Mutating a nanobody against a Cro/CI family regulator

The target is a Cro/CI family transcriptional regulator from Castellaniella ginsengisoli.

Target sequence, possibly a single domain: MEKTPHPDSSLIDAFGGTSKVAEFFEITTGAVSQWRLTGMPKSRKKTLRFARPRVYRAWELASAQQPQPAEASNA

Starting nanobody, numbered sequentially rather than by an antibody scheme: QVQLVESGGGLVQAGDSLRVSCAGSGFTFRIYAVGWFRQAPGKEREFVASIDEDGDTEYADSVRGRFTISRDNAESMMYLQMNSLKPEDTAVYYCAAVRTSGFNPNNPIFKLYWGQGTQVTVSS

Modelled complex:
């Protein structure tokens, strides 16, 4: 069974990966792994923003669509 | 030893206002982000509001416009002013704190510190 990761998977990576996020929330790694497929609950995302606002804002900026207007990718 | 103690909970009627407080001790309050979470019976604990070391605030959608968080670093206090209370606001309200400085993905996970909670009950 193959599933496309939810965009929140990169947020989990920004906060140190599945195990570190699971330890932070005091939940199982399985629960965090499921969020990589289904997305993080809104309350949990606000908790990460509360805990590390600079990390969260960096993720928000990186996750915003990169401007690629008339200029095509050179690579 | 990090210690957080909530106070100010109680029984009120829908439409009333209530102010809950959190006193912090055993740590340097001003370098921590602090916030309020709540847990209703049979539900998971959910984020309510937070205020970081620079004074920037965040609110859950369900409370925005009705609740106001503030902090007083000189007194090591955080407050939640709750206006226009509804029965759905009934919960145990928890003060939380986390040190926001020094975290990065390569460091150990920081612990989120909790108070013991204060009960807020809103009757219709």
């Amino acid at each position: 069974m193959e599933k496309t990761p939810h965009p929140d998977s990169s947020l989990i990576d920004a906060f140190g990966g599945t195990s570190k996020v699971a330890e932070f929330f005091e939940i199982t790694t399985g629960a965090v792994s499921q969020w990589r497929l289904t997305g993080m609950p809104k309350s949990r995302k606000k908790t990460l923003r509360f805990a590390r606002p600079r990390v969260y804002r960096a993720w928000e900026l990186a996750s915003a669509q990169q401007p690629q207007p008339a200029e095509a990718s050179n690579a | 030893q990090v210690q957080l103690v909530e106070s100010g909970g109680g029984l009120v009627q829908a439409g009333d206002s209530l102010r809950v407080s959190c006193a912090g001790s055993g740590f340097t309050f001003r370098i921590y982000a602090v916030g309020w979470f709540r847990q209703a019976p049979g539900k998971e604990r959910e984020f309510v509001a937070s205020i970081d070391e620079d004074g920037d605030t965040e609110y859950a959608d369900s409370v925005r416009g009705r609740f106001t968080i503030s902090r007083d670093n000189a007194e090591s206090m955080m407050y939640l002013q709750m206006n226009s209370l509804k029965p759905e606001d009934t919960a145990v309200y928890y003060c939380a704190a986390v040190r926001t400085s020094g975290f990065n993905p390569n460091n150990p996970i920081f612990k989120l510190y909790w108070g013991q909670g204060t009960q807020v009950t809103v009757s219709s």

Every structure and every binding outcome described here is a computed prediction, and none has been measured.

The first candidate changes the binder's V to N at position 34, in CDR1. Taken alone, this variant may well bind less tightly than the starting design, according to the prediction. Neither version settles into a reliable pose on the target, so contacts cannot explain the loss. This position usually faces a nanobody's core, where a polar amide may be a poor substitute for valine. The starting sequence remains the working design, the best so far and the base for the next mutation.

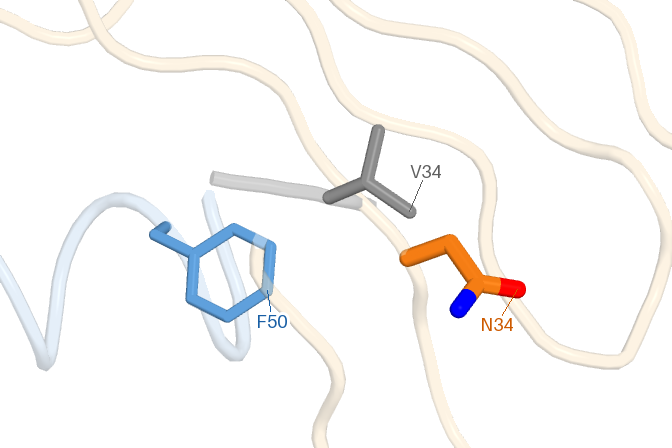
V to N at binder position 34 with target F50, showing the old side chain in gray, the new one in orange and the target in blue. Only one of the repeated predictions is pictured each time, with dashes for its possible hydrogen bonds; the text goes by what most predictions agree on, which may be fewer bonds.

Next comes T to I at position 100, in CDR3. Predicted binding strength seems lower than for the working design, and T100 stays. Isoleucine keeps threonine's branched shape but gives up its hydroxyl. With both poses uncertain, there is no telling whether that matters.

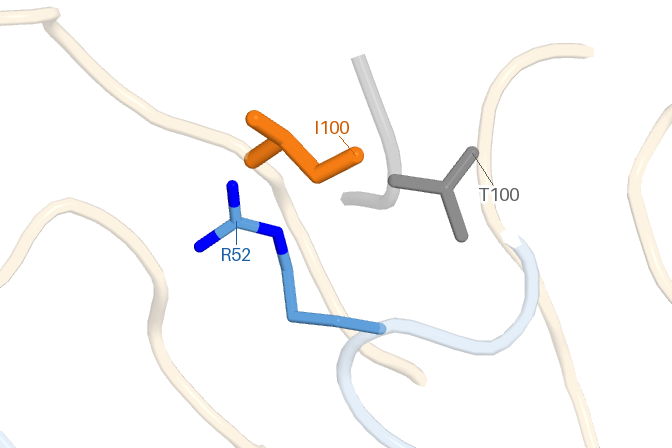
T to I at position 100 with target R52, the old binder laid onto the new pose.

Another CDR3 candidate carries K to L at position 111. Next to the working design, it is predicted to bind worse, and it is dropped. A positive charge gives way to a hydrophobic group, but neither model places the binder well enough to reveal a lost interaction.

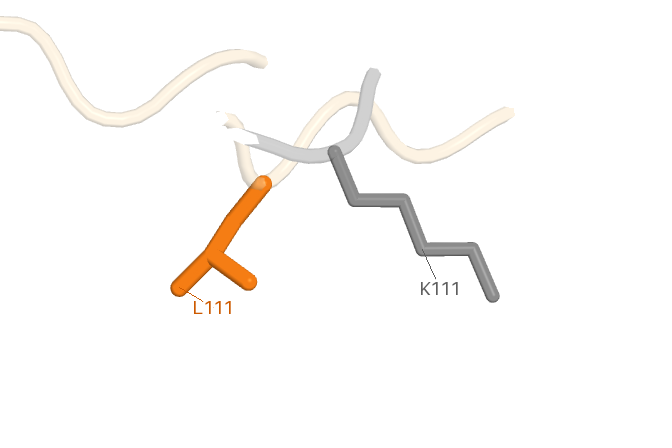
K to L at position 111, the old binder overlaid on the new pose, with no target residue close enough to draw.

Swap G to N at position 35, in CDR1, and the nanobody ends up a weaker binder in the prediction. There are no dependable contacts to compare. One possibility is that asparagine crowds a spot where glycine, having no side chain, fits easily. G35 is retained.

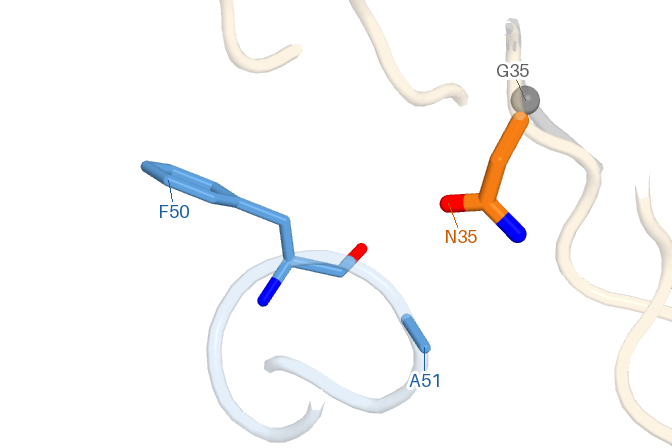
G to N at position 35 with target F50 and A51, the old binder laid onto the new pose.

For A to V at position 96, at the base of CDR3, predicted binding is lower, so alanine stays. The pose is unresolved before and after, leaving the cost of this bulkier, branched side chain unexplained.

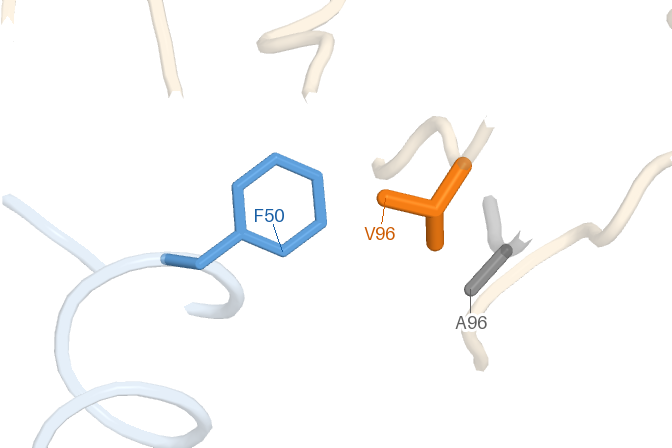
A to V at position 96, with target F50.

The next mutation is I to R at position 109, in CDR3. On its own, the model suggests, it may well loosen binding relative to the working design. A long, charged side chain may suit this part of the loop less than a hydrophobic one, though no trustworthy pose supports that reading. The mutation is discarded.

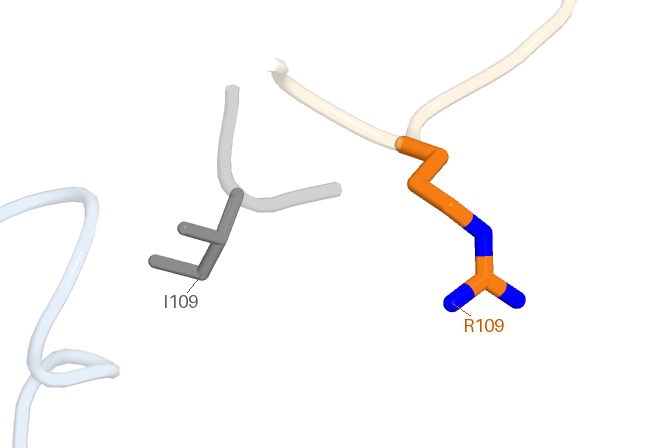
I to R at position 109, the old binder overlaid on the new pose, with no target residue in drawing range.

With V to Y at position 98, also in CDR3, computed binding strength seems lower than for the working design. Tyrosine adds a broad, rigid ring that might be hard to accommodate, but both placements are too uncertain to show a clash. V98 stays.

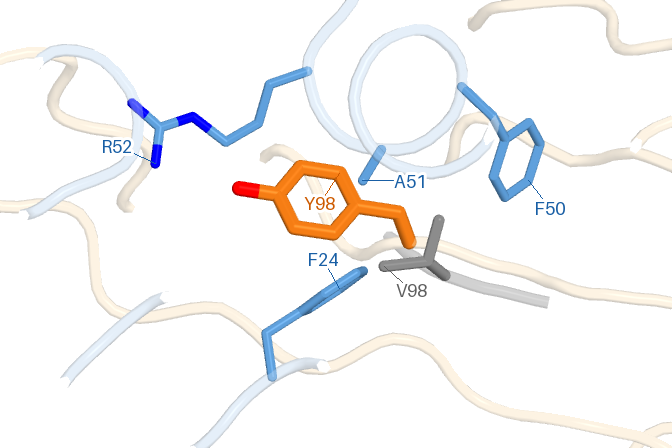
V to Y at position 98, with target F24, F50, A51 and R52.

The following candidate pairs G to D at position 35, in CDR1, with A to S at position 97, in CDR3. Compared with the working design, it is expected to bind worse, and both mutations are dropped. No clear pose emerges, and their effects cannot be separated. Together with the earlier asparagine result, this hints that position 35 prefers to stay small.

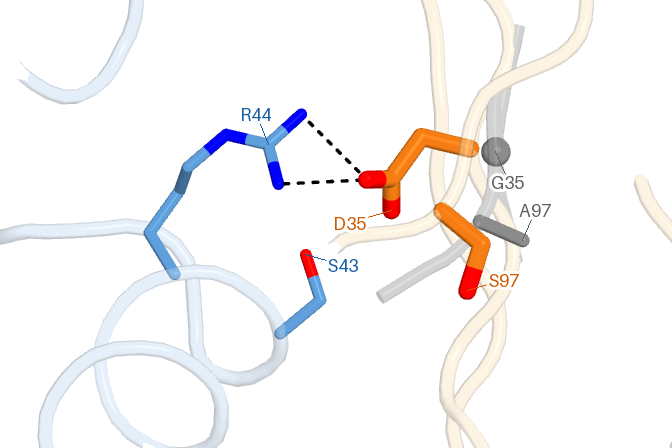
G to D at position 35 and A to S at position 97 with target S43 and R44, the old binder laid onto the new pose.

Swap E to W at position 58, in CDR2, along with V to R at position 98, in CDR3, and the nanobody is predicted to bind much like the working design. Its placement remains doubtful. Both mutations could be neutral, or one could offset the other, and neither is carried forward.

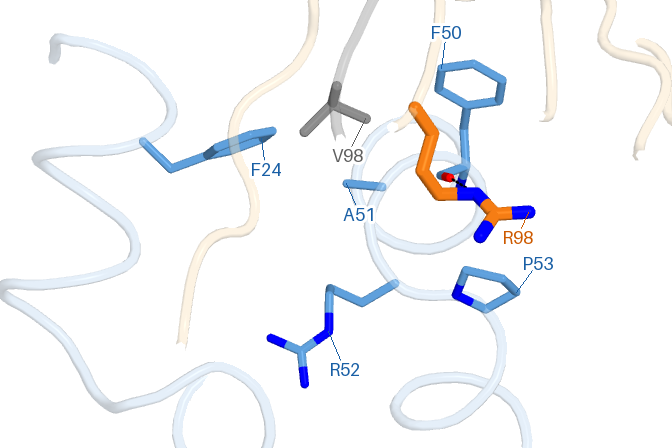
V to R at position 98, with target F24, F50, A51, R52 and P53.

For D to S at position 52, in CDR2, combined with A to P at position 97, in CDR3, modelled binding is lower. Without a settled pose, contacts offer no explanation. Proline could strain the backbone at the base of CDR3, but the lost charge at position 52 could also be responsible. The working design is unchanged.

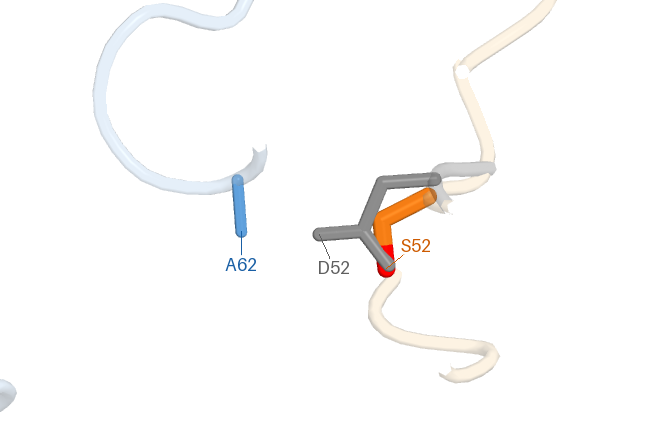
D to S at binder position 52 with target A62, the old binder laid onto the new pose.

Taken alone, A to D at position 96 may well leave predicted binding about as tight as the working design's. Neither pose is reliable, and the mutation is not adopted. Since aspartate is tolerated where valine is not, added size alone seems unlikely to explain the valine result.

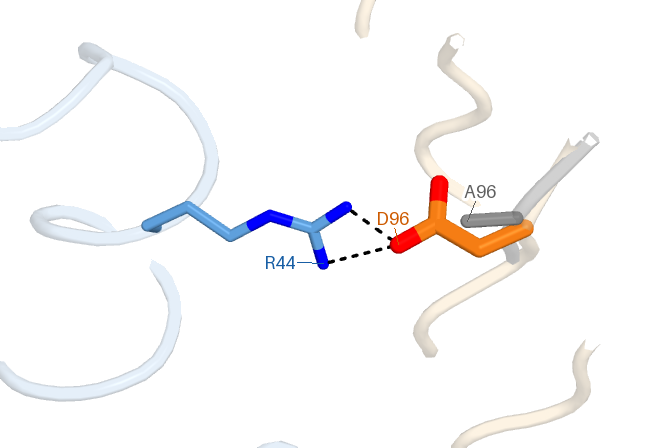
A to D at position 96 with target R44, the old binder laid onto the new pose.

Further along CDR3 is F to L at position 103. Predicted binding strength seems roughly level with the working design. This variant can be placed on the target, and L103 makes no lasting contact there, which may be why losing the aromatic ring matters little. F103 stays.

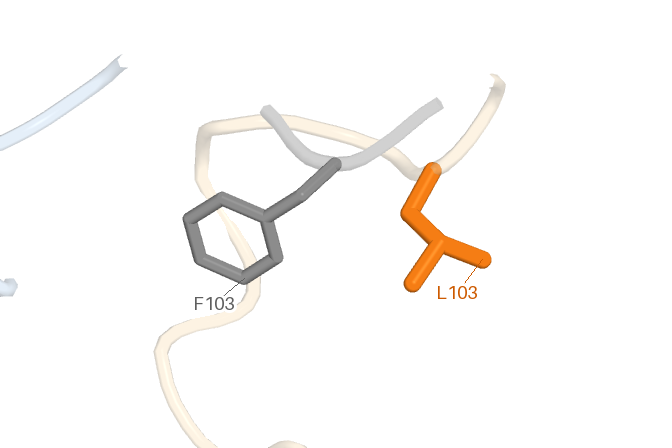
F to L at position 103, the old binder overlaid on the new pose, with no target residue near enough to show.

The next candidate has N to Y at position 107, in CDR3. Next to the working design, it is predicted to bind better, and it becomes the new working design. An uncertain placement gives way to a defined one, yet Y107 has no consistent contact with the target. The benefit may be indirect, perhaps through the shape of the loop.

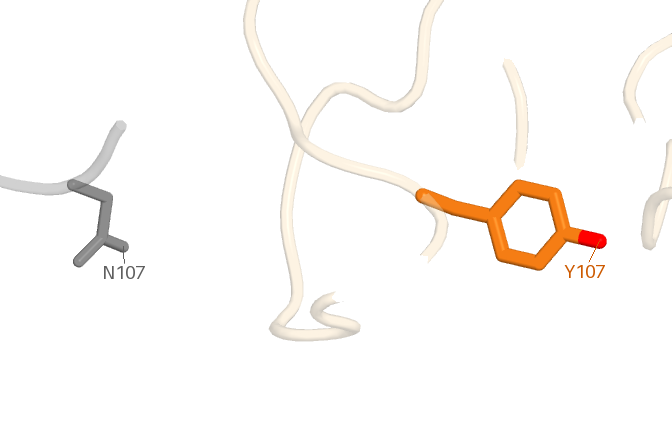
N to Y at position 107, the old binder overlaid on the new pose, with no target residue close enough to draw.

Keep Y107 and swap L to V at position 112, in CDR3, and the nanobody ends up a far weaker binder in the prediction. In the working design, L112 rests against the rings of target F24 and F50. With valine, the complex no longer has a reliable pose. Valine is also hydrophobic, but it is shorter and probably cannot reach across to both rings. L112 is retained.

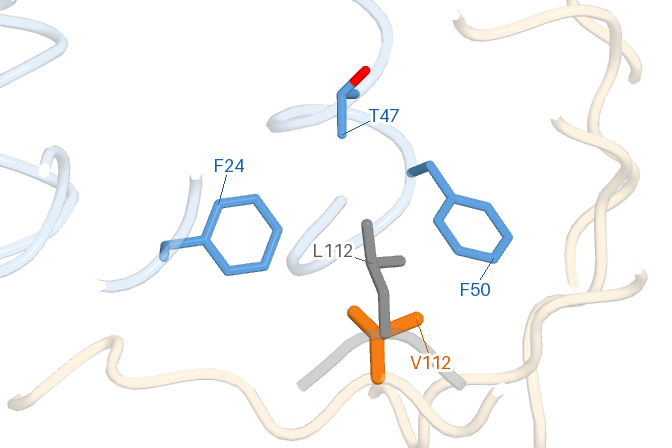
L to V at position 112, with target F24, T47 and F50.

For V to L at position 34, in CDR1, together with E to M at position 58, in CDR2, predicted binding is higher. Both join Y107 in the working design. L34 only grazes target F50, as valine did. E58 formed salt bridges with target K46 and R49, whereas M58 lies against those two residues and also reaches target F50. Elsewhere, binder P108 gains contact with target F15, and binder A33 loses its contact with target F50.

Lysine and arginine carry their charges on long hydrocarbon stems, so a flexible methionine may be using those stems and the neighboring ring as one hydrophobic patch. Leucine could also help by filling the binder's core, which would fit the earlier loss with asparagine at position 34. Neither mutation is tested alone, so the credit belongs to the pair.

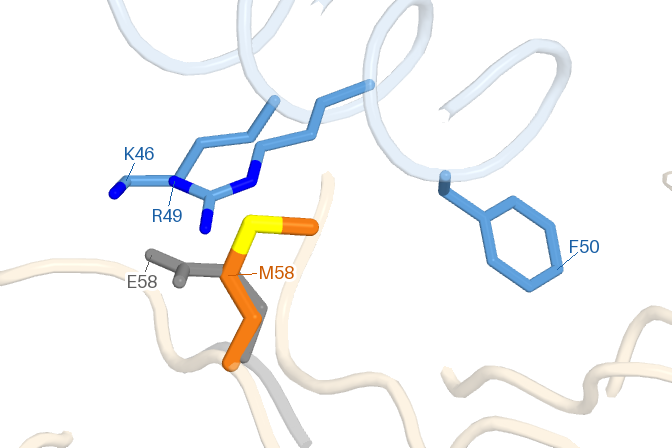
E to M at position 58, with target K46, R49 and F50.

Another candidate makes the mutation I to V at position 109, in CDR3. On its own, this change may well tighten predicted binding over the working design, and it is kept. I109 lay against target K20 and F24, while the smaller V109 only brushes target R52. Around it, binder F110 gains contact with target F15, and binder A33 and F47 settle against target F50. Binder P108 loses both its contact with target F15 and its backbone hydrogen bond to target R52.

Trimming the side chain may let the binder seat itself differently, with gains that outweigh those losses. That would be consistent with the earlier loss from the longer arginine, although that mutation was made in the starting sequence.

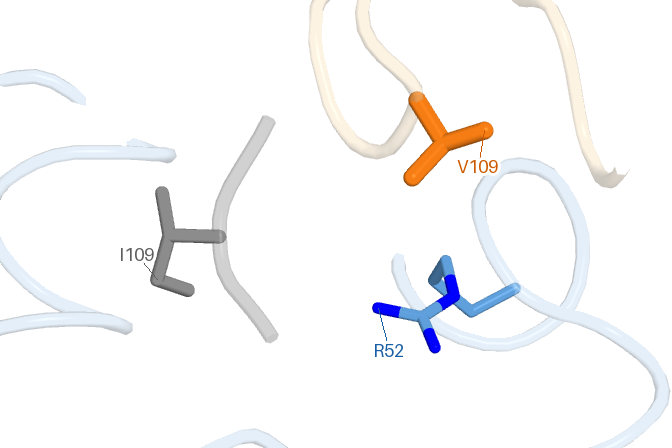
I to V at position 109 with target R52, the old binder laid onto the new pose.

The best design overall carries L34, M58, Y107 and V109. It is predicted to bind far better than the starting nanobody, with moderate confidence in the modelled interface.

Final sequence: QVQLVESGGGLVQAGDSLRVSCAGSGFTFRIYALGWFRQAPGKEREFVASIDEDGDTMYADSVRGRFTISRDNAESMMYLQMNSLKPEDTAVYYCAAVRTSGFNPNYPVFKLYWGQGTQVTVSS

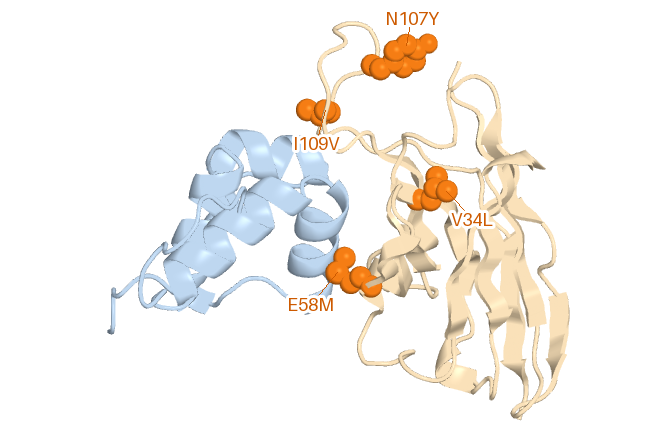
The whole final complex, with the target in pale blue, the binder in pale orange and the side chains that differ from the start as orange spheres.

The predictions favor a binder that covers the hydrophobic side chains of the target's helices, especially F50. That ring is surrounded by binder A33, S50, M58, V98 and L112, along with framework residues F37 and F47. Position 112 appears to need leucine's reach to meet both target F24 and F50. Binder F110 spreads its aromatic side chain among target F15, K20, F24, L48, A51 and R52, while binder T100 rests on target P53.

The target's positive charges meet acidic framework residues: binder E44 pairs with target R44, and binder D61 with target K42. Target K46 takes part in a backbone hydrogen bond with binder Y59, but also sits near the like charge of binder R64, a possible liability. These binder positions, like F110, are not mutated here, so their roles are inferred from the model alone.

Among the positions tested, the predictions favor flexible, hydrophobic M58 together with L34, tyrosine at 107 despite its lack of steady contact, and a small hydrophobic residue at 109. In the starting sequence they disfavor N34, N35, V96, Y98, I100, R109 and L111, as well as D35 with S97 and S52 with P97, for reasons the contacts do not reveal. The change they argue against most strongly is shortening L112 to valine.